# Substitutions in a minibinder against a TIGR04540 family protein

The target is a TIGR04540 family protein from Eubacteriales.

Target sequence: MNILKNPTTVKSLAAQIIKACDSYIGLKMPEKQLKELITYYASQHGEKLFSHNGLNPTIQNRIGKKRSELVNIMLLGFQTKLWG

Starting binder: SLSPAKRARRARRRERNAPRRRAANEENKKNGPRHRALARSILETQGDKLSDAEKASTISMALFLYELLTDDSEEWITAQDLAEEDDDEELDD

Predicted complex (target, then binder):
Amino acid sequence: MNILKNPTTVKSLAAQIIKACDSYIGLKMPEKQLKELITYYASQHGEKLFSHNGLNPTIQNRIGKKRSELVNIMLLGFQTKLWG
Amino acid sequence: SLSPAKRARRARRRERNAPRRRAANEENKKNGPRHRALARSILETQGDKLSDAEKASTISMALFLYELLTDDSEEWITAQDLAEEDDDEELDD
Repeated sequence: MNILKNPTTVKSLAAQIIKACDSYIGLKMPEKQLKELITYYASQHGEKLFSHNGLNPTIQNRIGKKRSELVNIMLLGFQTKLWG
Repeated sequence: SLSPAKRARRARRRERNAPRRRAANEENKKNGPRHRALARSILETQGDKLSDAEKASTISMALFLYELLTDDSEEWITAQDLAEEDDDEELDD
């Protein structure tokens, strides 16, 4: 699975998140690798991944509710340390 | 706001992609028990090396994934479905 580390648009970022989540769900990517990738997006592409109070609604709509829940779980601790 | 021709093209593309969405949903339902089995294996083989927090996280994630992946209330959107819908929107001008 070819997953871009530095997507340039919100749409492209959403597509990468779908690929990564589906790879993890399908047991083709370990949990640690998914968490590292999502955390990387949060730190380097936060302006695309987040809105004022959580995940960007555009991202949530594109990846779906279930994947959004998975992403939020992967970001536990990150948001607390970043904002807290 | 879609023209009749554009609406027809989107409907046909979605019809063509419906088997892919159903296959993804069925595969993900199988993946719930697989993740539970993986978590059980980790706890059985490496549990002595895991902290209490790591064990709890392993159990919590497996329970979360099982319920998430076996839930039939929503279909899984594939990346290909999304890319094809974006192409339709760009062509609607």

All structures and binding effects are computed predictions, plausible but unmeasured.

## L65P

Binder Leu65, in helix 2, rests against target Tyr24. The proline mutant is predicted to bind far worse than the starting design. It cannot be placed reliably on the target, probably because proline disrupts the helix.

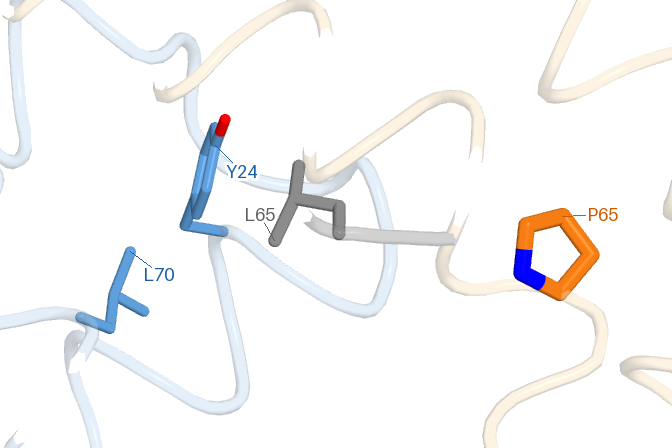
L65P overlaid on the earlier design's pose near target Tyr24 and Leu70, with the old side chain gray, the new orange and target residues blue. Dashes in these pictures mark polar contacts in a single prediction; the description keeps to bonds found in a majority of the models.

## F64D

Binder Phe64, in helix 2, covers target Glu69, Leu70 and Ile73. With aspartate, predicted binding is worse. Only the Ile73 contact survives, suggesting that a short, charged side chain suits this largely nonpolar patch poorly.

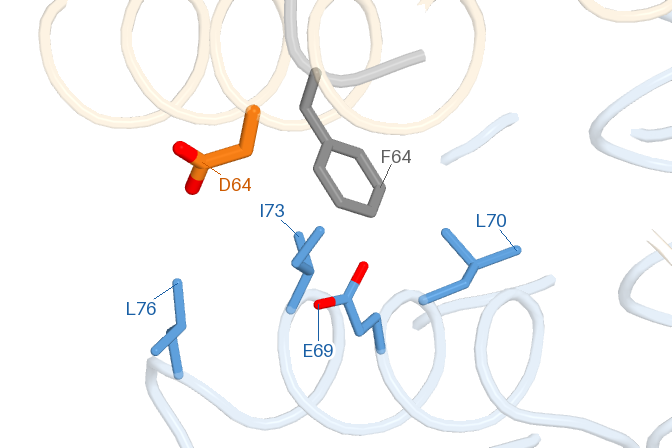
F64D with target Glu69, Leu70 and Ile73.

## N31R/H35R/R40V

In binder helix 1, Asn31 touches target Ile25, His35 hydrogen-bonds to the backbone of target Tyr24 and Ile25, and Arg40 has no persistent partner. The mutant is predicted to bind worse. Arg31 reaches target Gly26, but Arg35 loses the Ile25 bond and binder Arg34 leaves target Leu27. Poorer packing may be responsible, though no substitution is isolated.

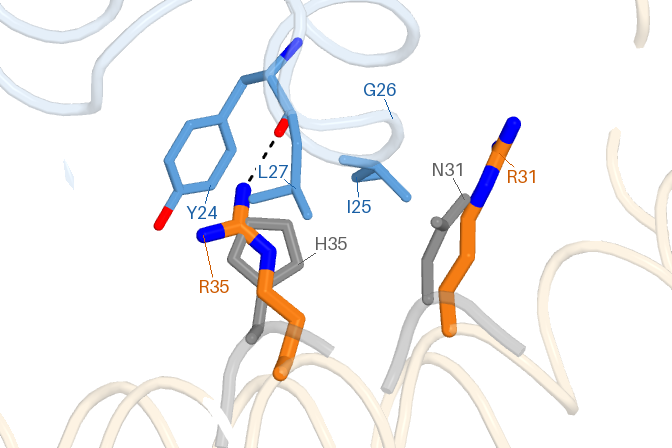
H35R and N31R with target Tyr24 through Leu27.

## L68N

Binder Leu68, in helix 2, lies against target Lys66 and Glu69. Asparagine makes predicted binding worse. Its backbone still bonds to Lys66, but the Glu69 contact disappears. Leucine probably fits the aliphatic stems of these charged residues better.

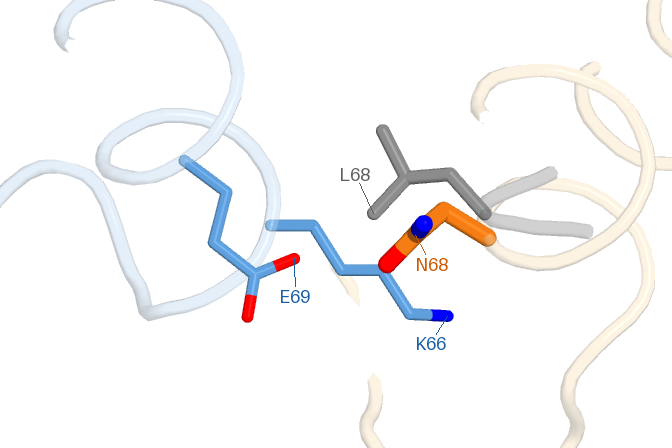
L68N with target Lys66 and Glu69.

## L65M

Methionine replaces binder Leu65 beside target Tyr24. This mutant is predicted to bind better and becomes the current lead. Met65 keeps the Tyr24 contact, binder Met61 joins it, and binder Arg34 bonds to the backbone of target Gly26. A flexible, unbranched chain may help its neighbours settle.

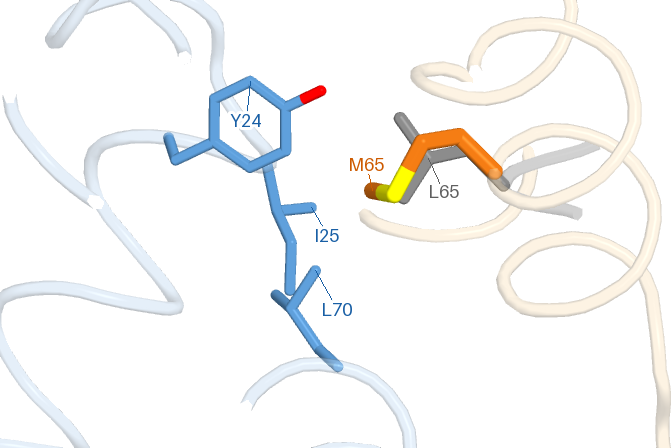
L65M with target Tyr24, Ile25 and Leu70.

## N31H/H35W/M65Y

Binder Asn31 touches target Ile25, His35 touches target Tyr24 and Leu27, and Met65 also meets Tyr24. The mutant is predicted to bind far worse than the current lead. No reliable bound arrangement emerges, perhaps because the larger rings crowd the same patch.

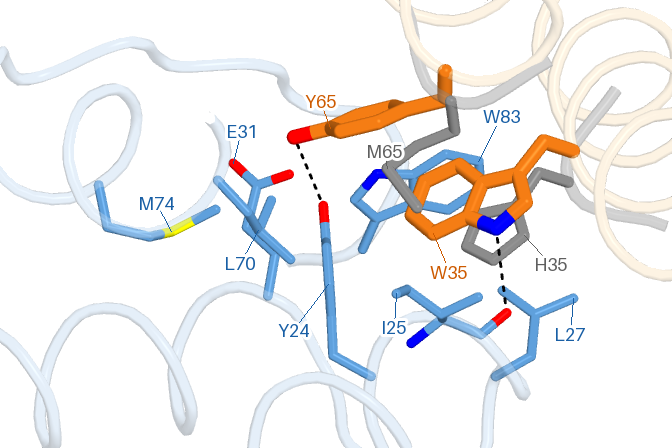
H35W and M65Y with target residues including Tyr24, Ile25 and Leu27.

## M61I/L68Y/W76D

Binder Met61, in helix 2, contacts target Tyr24, Glu31, Ile73 and Met74. Binder Leu68 meets target Lys66 and Glu69, and loop residue Trp76 spans target Ile25, Lys66 and Arg67. Predicted binding becomes far worse. Asp76 hydrogen-bonds to the target backbone from Lys65 to Arg67 but leaves Ile25, while Ile61 leaves Tyr24 and Tyr68 lacks the backbone bond to Lys66. The new polar contacts apparently cannot offset the combined losses.

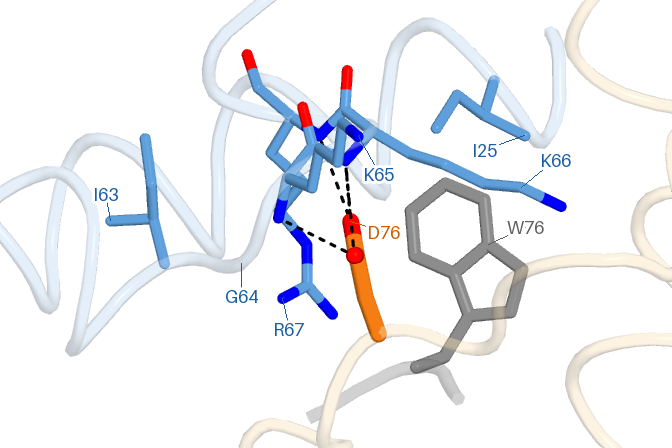
W76D with target Ile25 and Ile63 through Arg67.

## R34I/F64L/D86Y

Binder Arg34 bonds to target Gly26, Phe64 covers target Glu69, Leu70 and Ile73, and Asp86 in helix 3 pairs with target Arg62. This mutant is predicted to bind far worse. The hydrogen bond and salt bridge vanish, and Leu64 reaches only Ile73. Any of these losses could contribute.

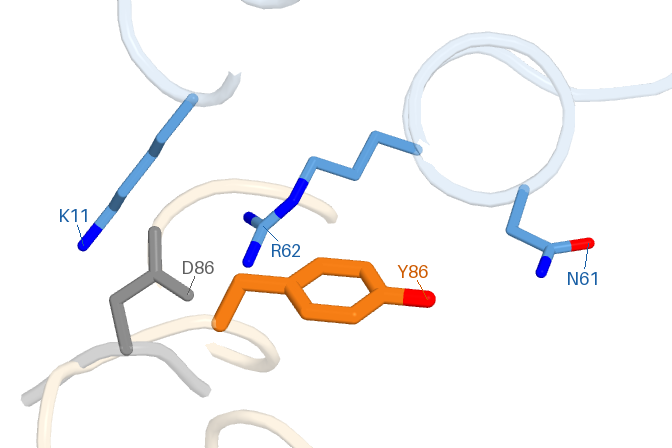
D86Y with target Lys11, Asn61 and Arg62.

## M65Y

Binder Met65, against target Tyr24, now changes alone. Predicted binding is far worse. Tyr65 hydrogen-bonds to Tyr24 and touches target Leu70, but binder Met61 loses target Tyr24 and Glu31, and binder Arg34 loses its bond to target Gly26. The rigid ring probably displaces neighbours that leucine and methionine accommodate.

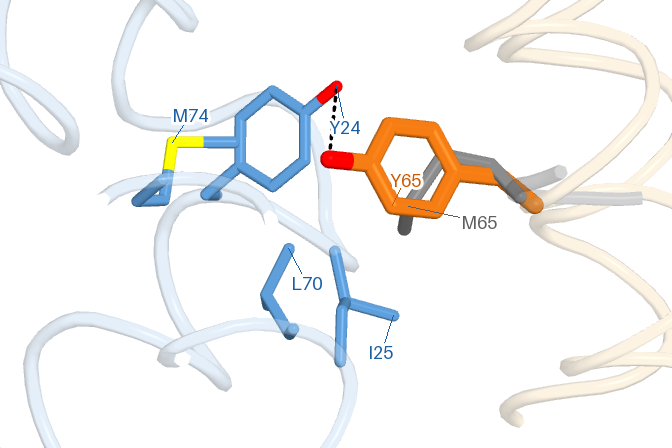
M65Y with target Tyr24, Ile25, Leu70 and Met74.

## H35F

Binder His35 bonds to the backbone of target Tyr24 and Ile25. The phenylalanine mutant is predicted to bind about equally well and is not carried forward. Phe35 lies against target Tyr24, Ile25 and Leu27, while binder Asn31 takes up a bond to the Ile25 backbone. Together these may compensate for histidine's lost bonds.

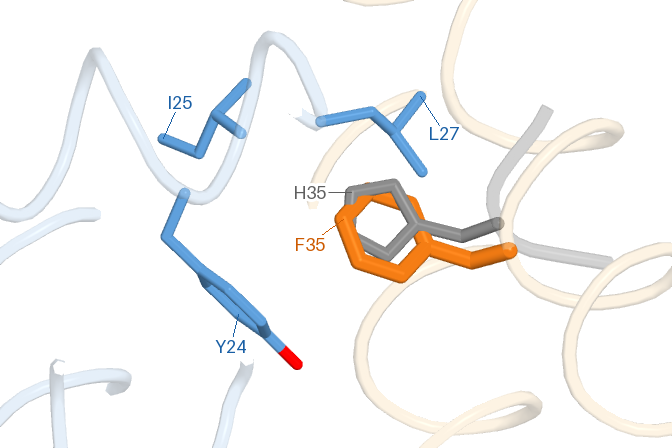
H35F with target Tyr24, Ile25 and Leu27.

## S57H/M65L/A79L

Binder Ser57 (helix 2) and Ala79 (helix 3) make no lasting target contact, and Met65, beside target Tyr24, reverts to leucine. The mutant is predicted to bind better and becomes the current lead. His57 hydrogen-bonds to target Glu31, Leu65 retains Tyr24, and Leu79 settles against target Ala15, Ile18 and Lys19. Binder Leu82 also gains target Lys11 and Ala14. Since leucine at 65 earlier trailed methionine, the gain likely comes from His57, Leu79 or both widening the interface.

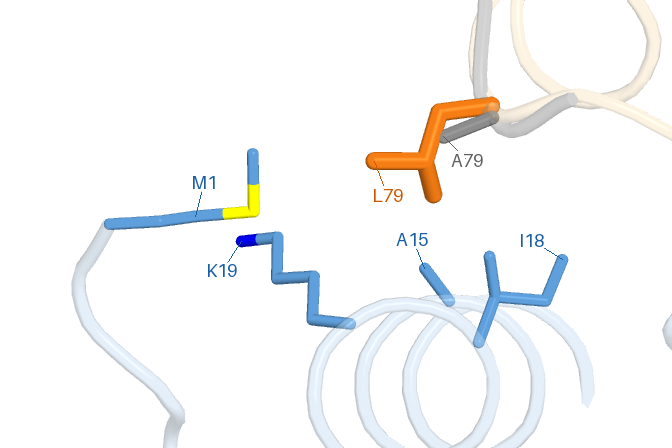
A79L with target Ala15, Ile18 and Lys19.

## A83D

Binder Ala83, in helix 3, only grazes target Lys11. With aspartate, the design is predicted to bind worse. Asp83 forms no salt bridge with Lys11, and binder Leu68 loses its backbone bond to target Lys66. The local contacts do not explain the decline.

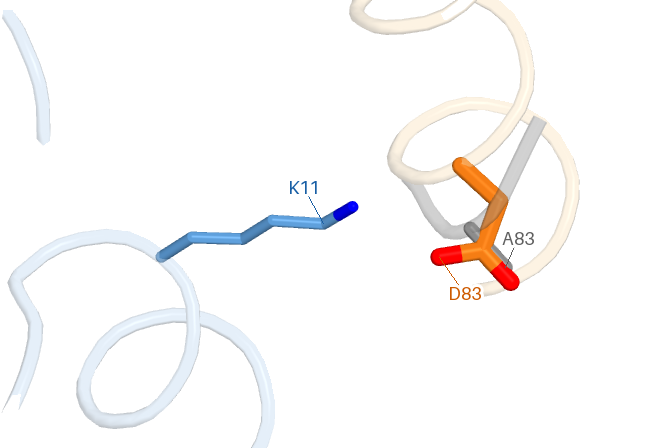
A83D with target Lys11.

## M61K

In the current lead, binder Met61 contacts target Glu31 and Ile73. Lysine gives worse predicted binding. It forms a salt bridge with Glu31 but leaves Ile73, and binder His57 no longer packs against Glu31. Nonpolar packing seems worth more here than a charge pair.

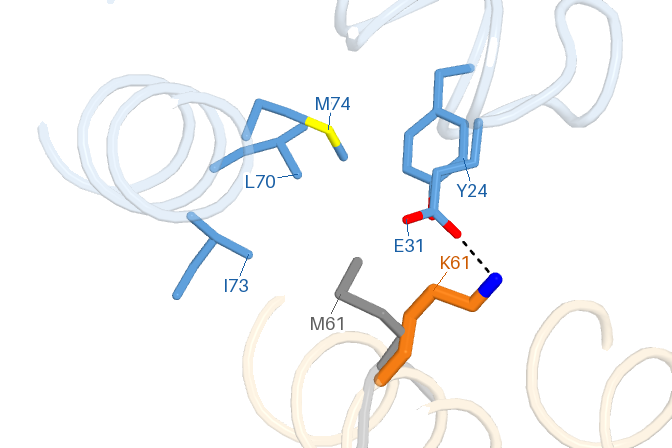
M61K with target residues including Glu31 and Ile73.

## I77E/L79M/L82K

Binder loop residue Ile77 touches target Arg62, Leu79 covers target Ala15, Ile18 and Lys19, and Leu82 meets target Lys11, Ala14, Ala15 and Arg62. The mutant is predicted to bind worse. Met79 keeps its partners, but Glu77 loses Arg62 and Lys82 retains only Arg62. Charges replacing nonpolar packing are a plausible cause, though the effects cannot be separated.

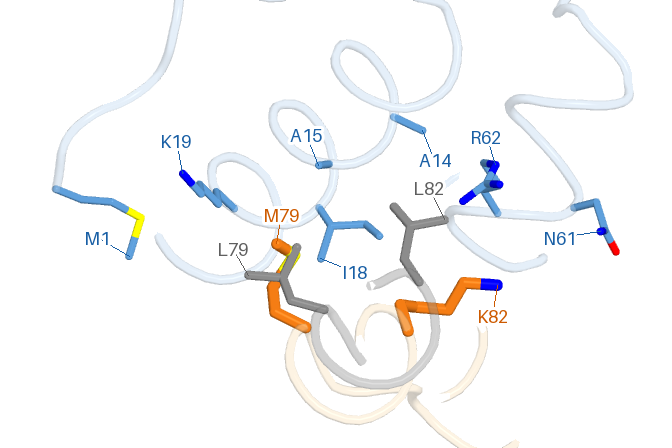
L82K and L79M with target residues including Ala14, Ala15, Ile18 and Arg62.

## D71Q

Binder loop residue Asp71 leans on target Lys66 and bonds to it through the backbone. Predicted binding is worse with glutamine. The bond persists, but the packing goes, as does the salt bridge from binder Asp86 to target Lys11. A negative charge probably suits this basic target segment better.

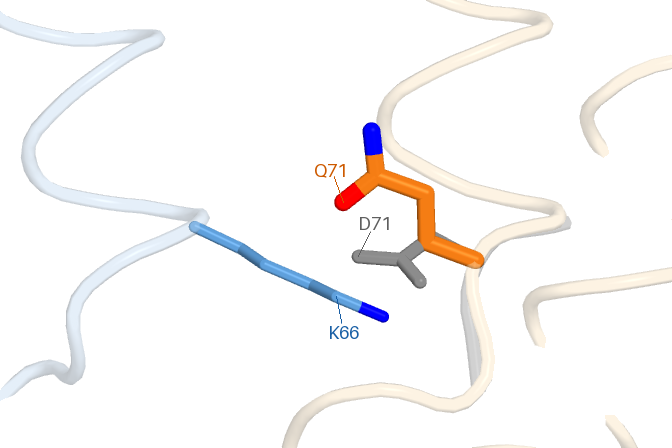
D71Q with target Lys66.

## N17Q/R36L/S60T

Binder Asn17 and Arg36 (helix 1) and Ser60 (helix 2) have no consistent target partners. The mutant is predicted to bind better and becomes the current lead. The new residues also lack such partners, although binder Asp71 gains a salt bridge with target Lys66 and binder Glu85 packs against target Arg62. The effect is presumably indirect and cannot be assigned to one substitution.

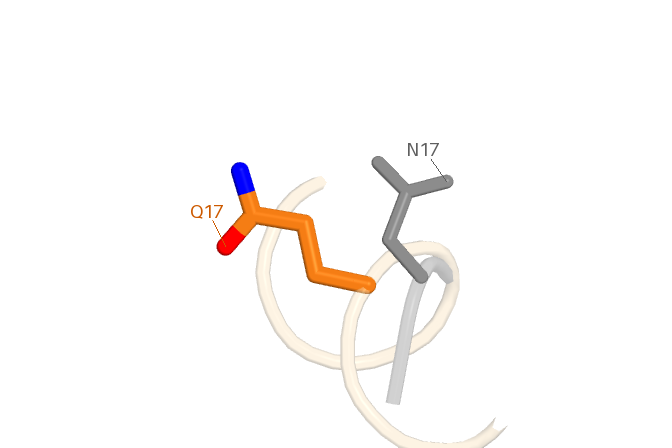
N17Q, with no target residue near enough to draw.

## L68Y/L69F/D93H

In binder helix 2, Leu68 touches target Lys66 and Leu69 touches target Ile25, while terminal Asp93 has no stable contact. The mutant is predicted to bind worse. Both rings keep those partners and Tyr68 adds target Glu69, but binder Asp71 loses its backbone bond and packing with Lys66, and binder Glu74 stops packing against target Lys65. The added bulk may shift the adjoining loop.

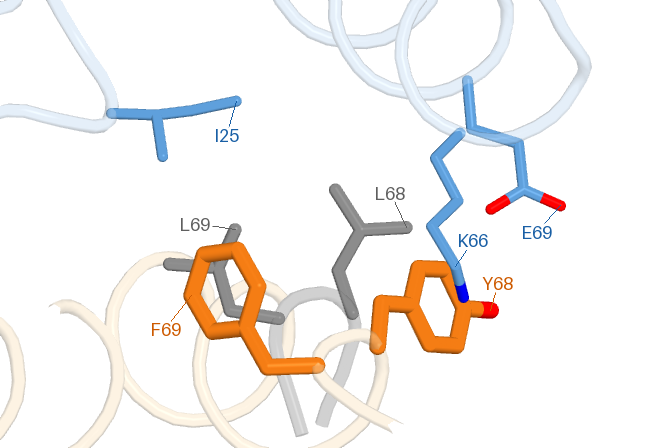
L68Y and L69F with target Ile25, Lys66 and Glu69.

## N17Q/R36L/S57H/S60T/A79L

The best design overall carries these substitutions, with Leu65 restored. It is predicted to bind far better than the start, with a confidently modelled interface.

Final binder: SLSPAKRARRARRRERQAPRRRAANEENKKNGPRHLALARSILETQGDKLSDAEKAHTITMALFLYELLTDDSEEWITLQDLAEEDDDEELDD

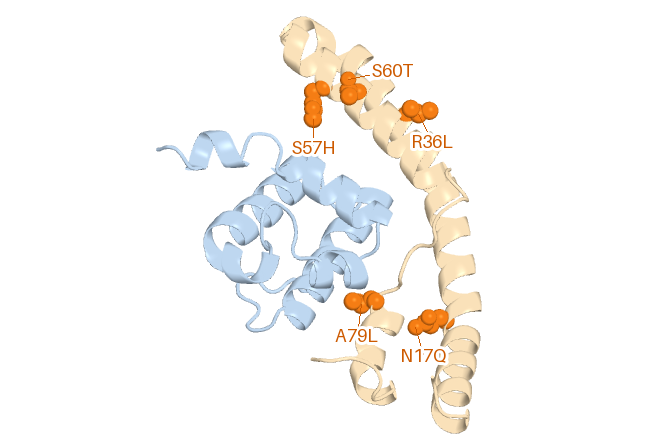
The final complex, with the target pale blue, the binder pale orange and side chains that differ from the start as orange spheres.

## What the predictions favor

The predictions favor close packing around target Tyr24, Ile25, Leu70 and Ile73. The binder supplies this with phenylalanine at 64, methionine at 61, leucine or methionine at 65, and histidine or phenylalanine at 35. Binder Leu69 and Trp76 also cover Ile25, though neither is varied alone.

Target Lys66 is best matched by binder Leu68 and an acidic residue at 71, while binder Glu85 and Asp86 pair with target Arg62 and Lys11. Evidence from combined substitutions supports leucines at binder positions 79 and 82 against the target helix around Ala15, and a hydrogen-bonding histidine at 57 facing target Glu31.

In the binder, the predictions disfavor proline or tyrosine at 65, lysine at 61, aspartate at 64 or 83, asparagine at 68, and paired aromatic rings at 68 and 69. New polar bonds are not expected to improve binding when they cost the surrounding packing.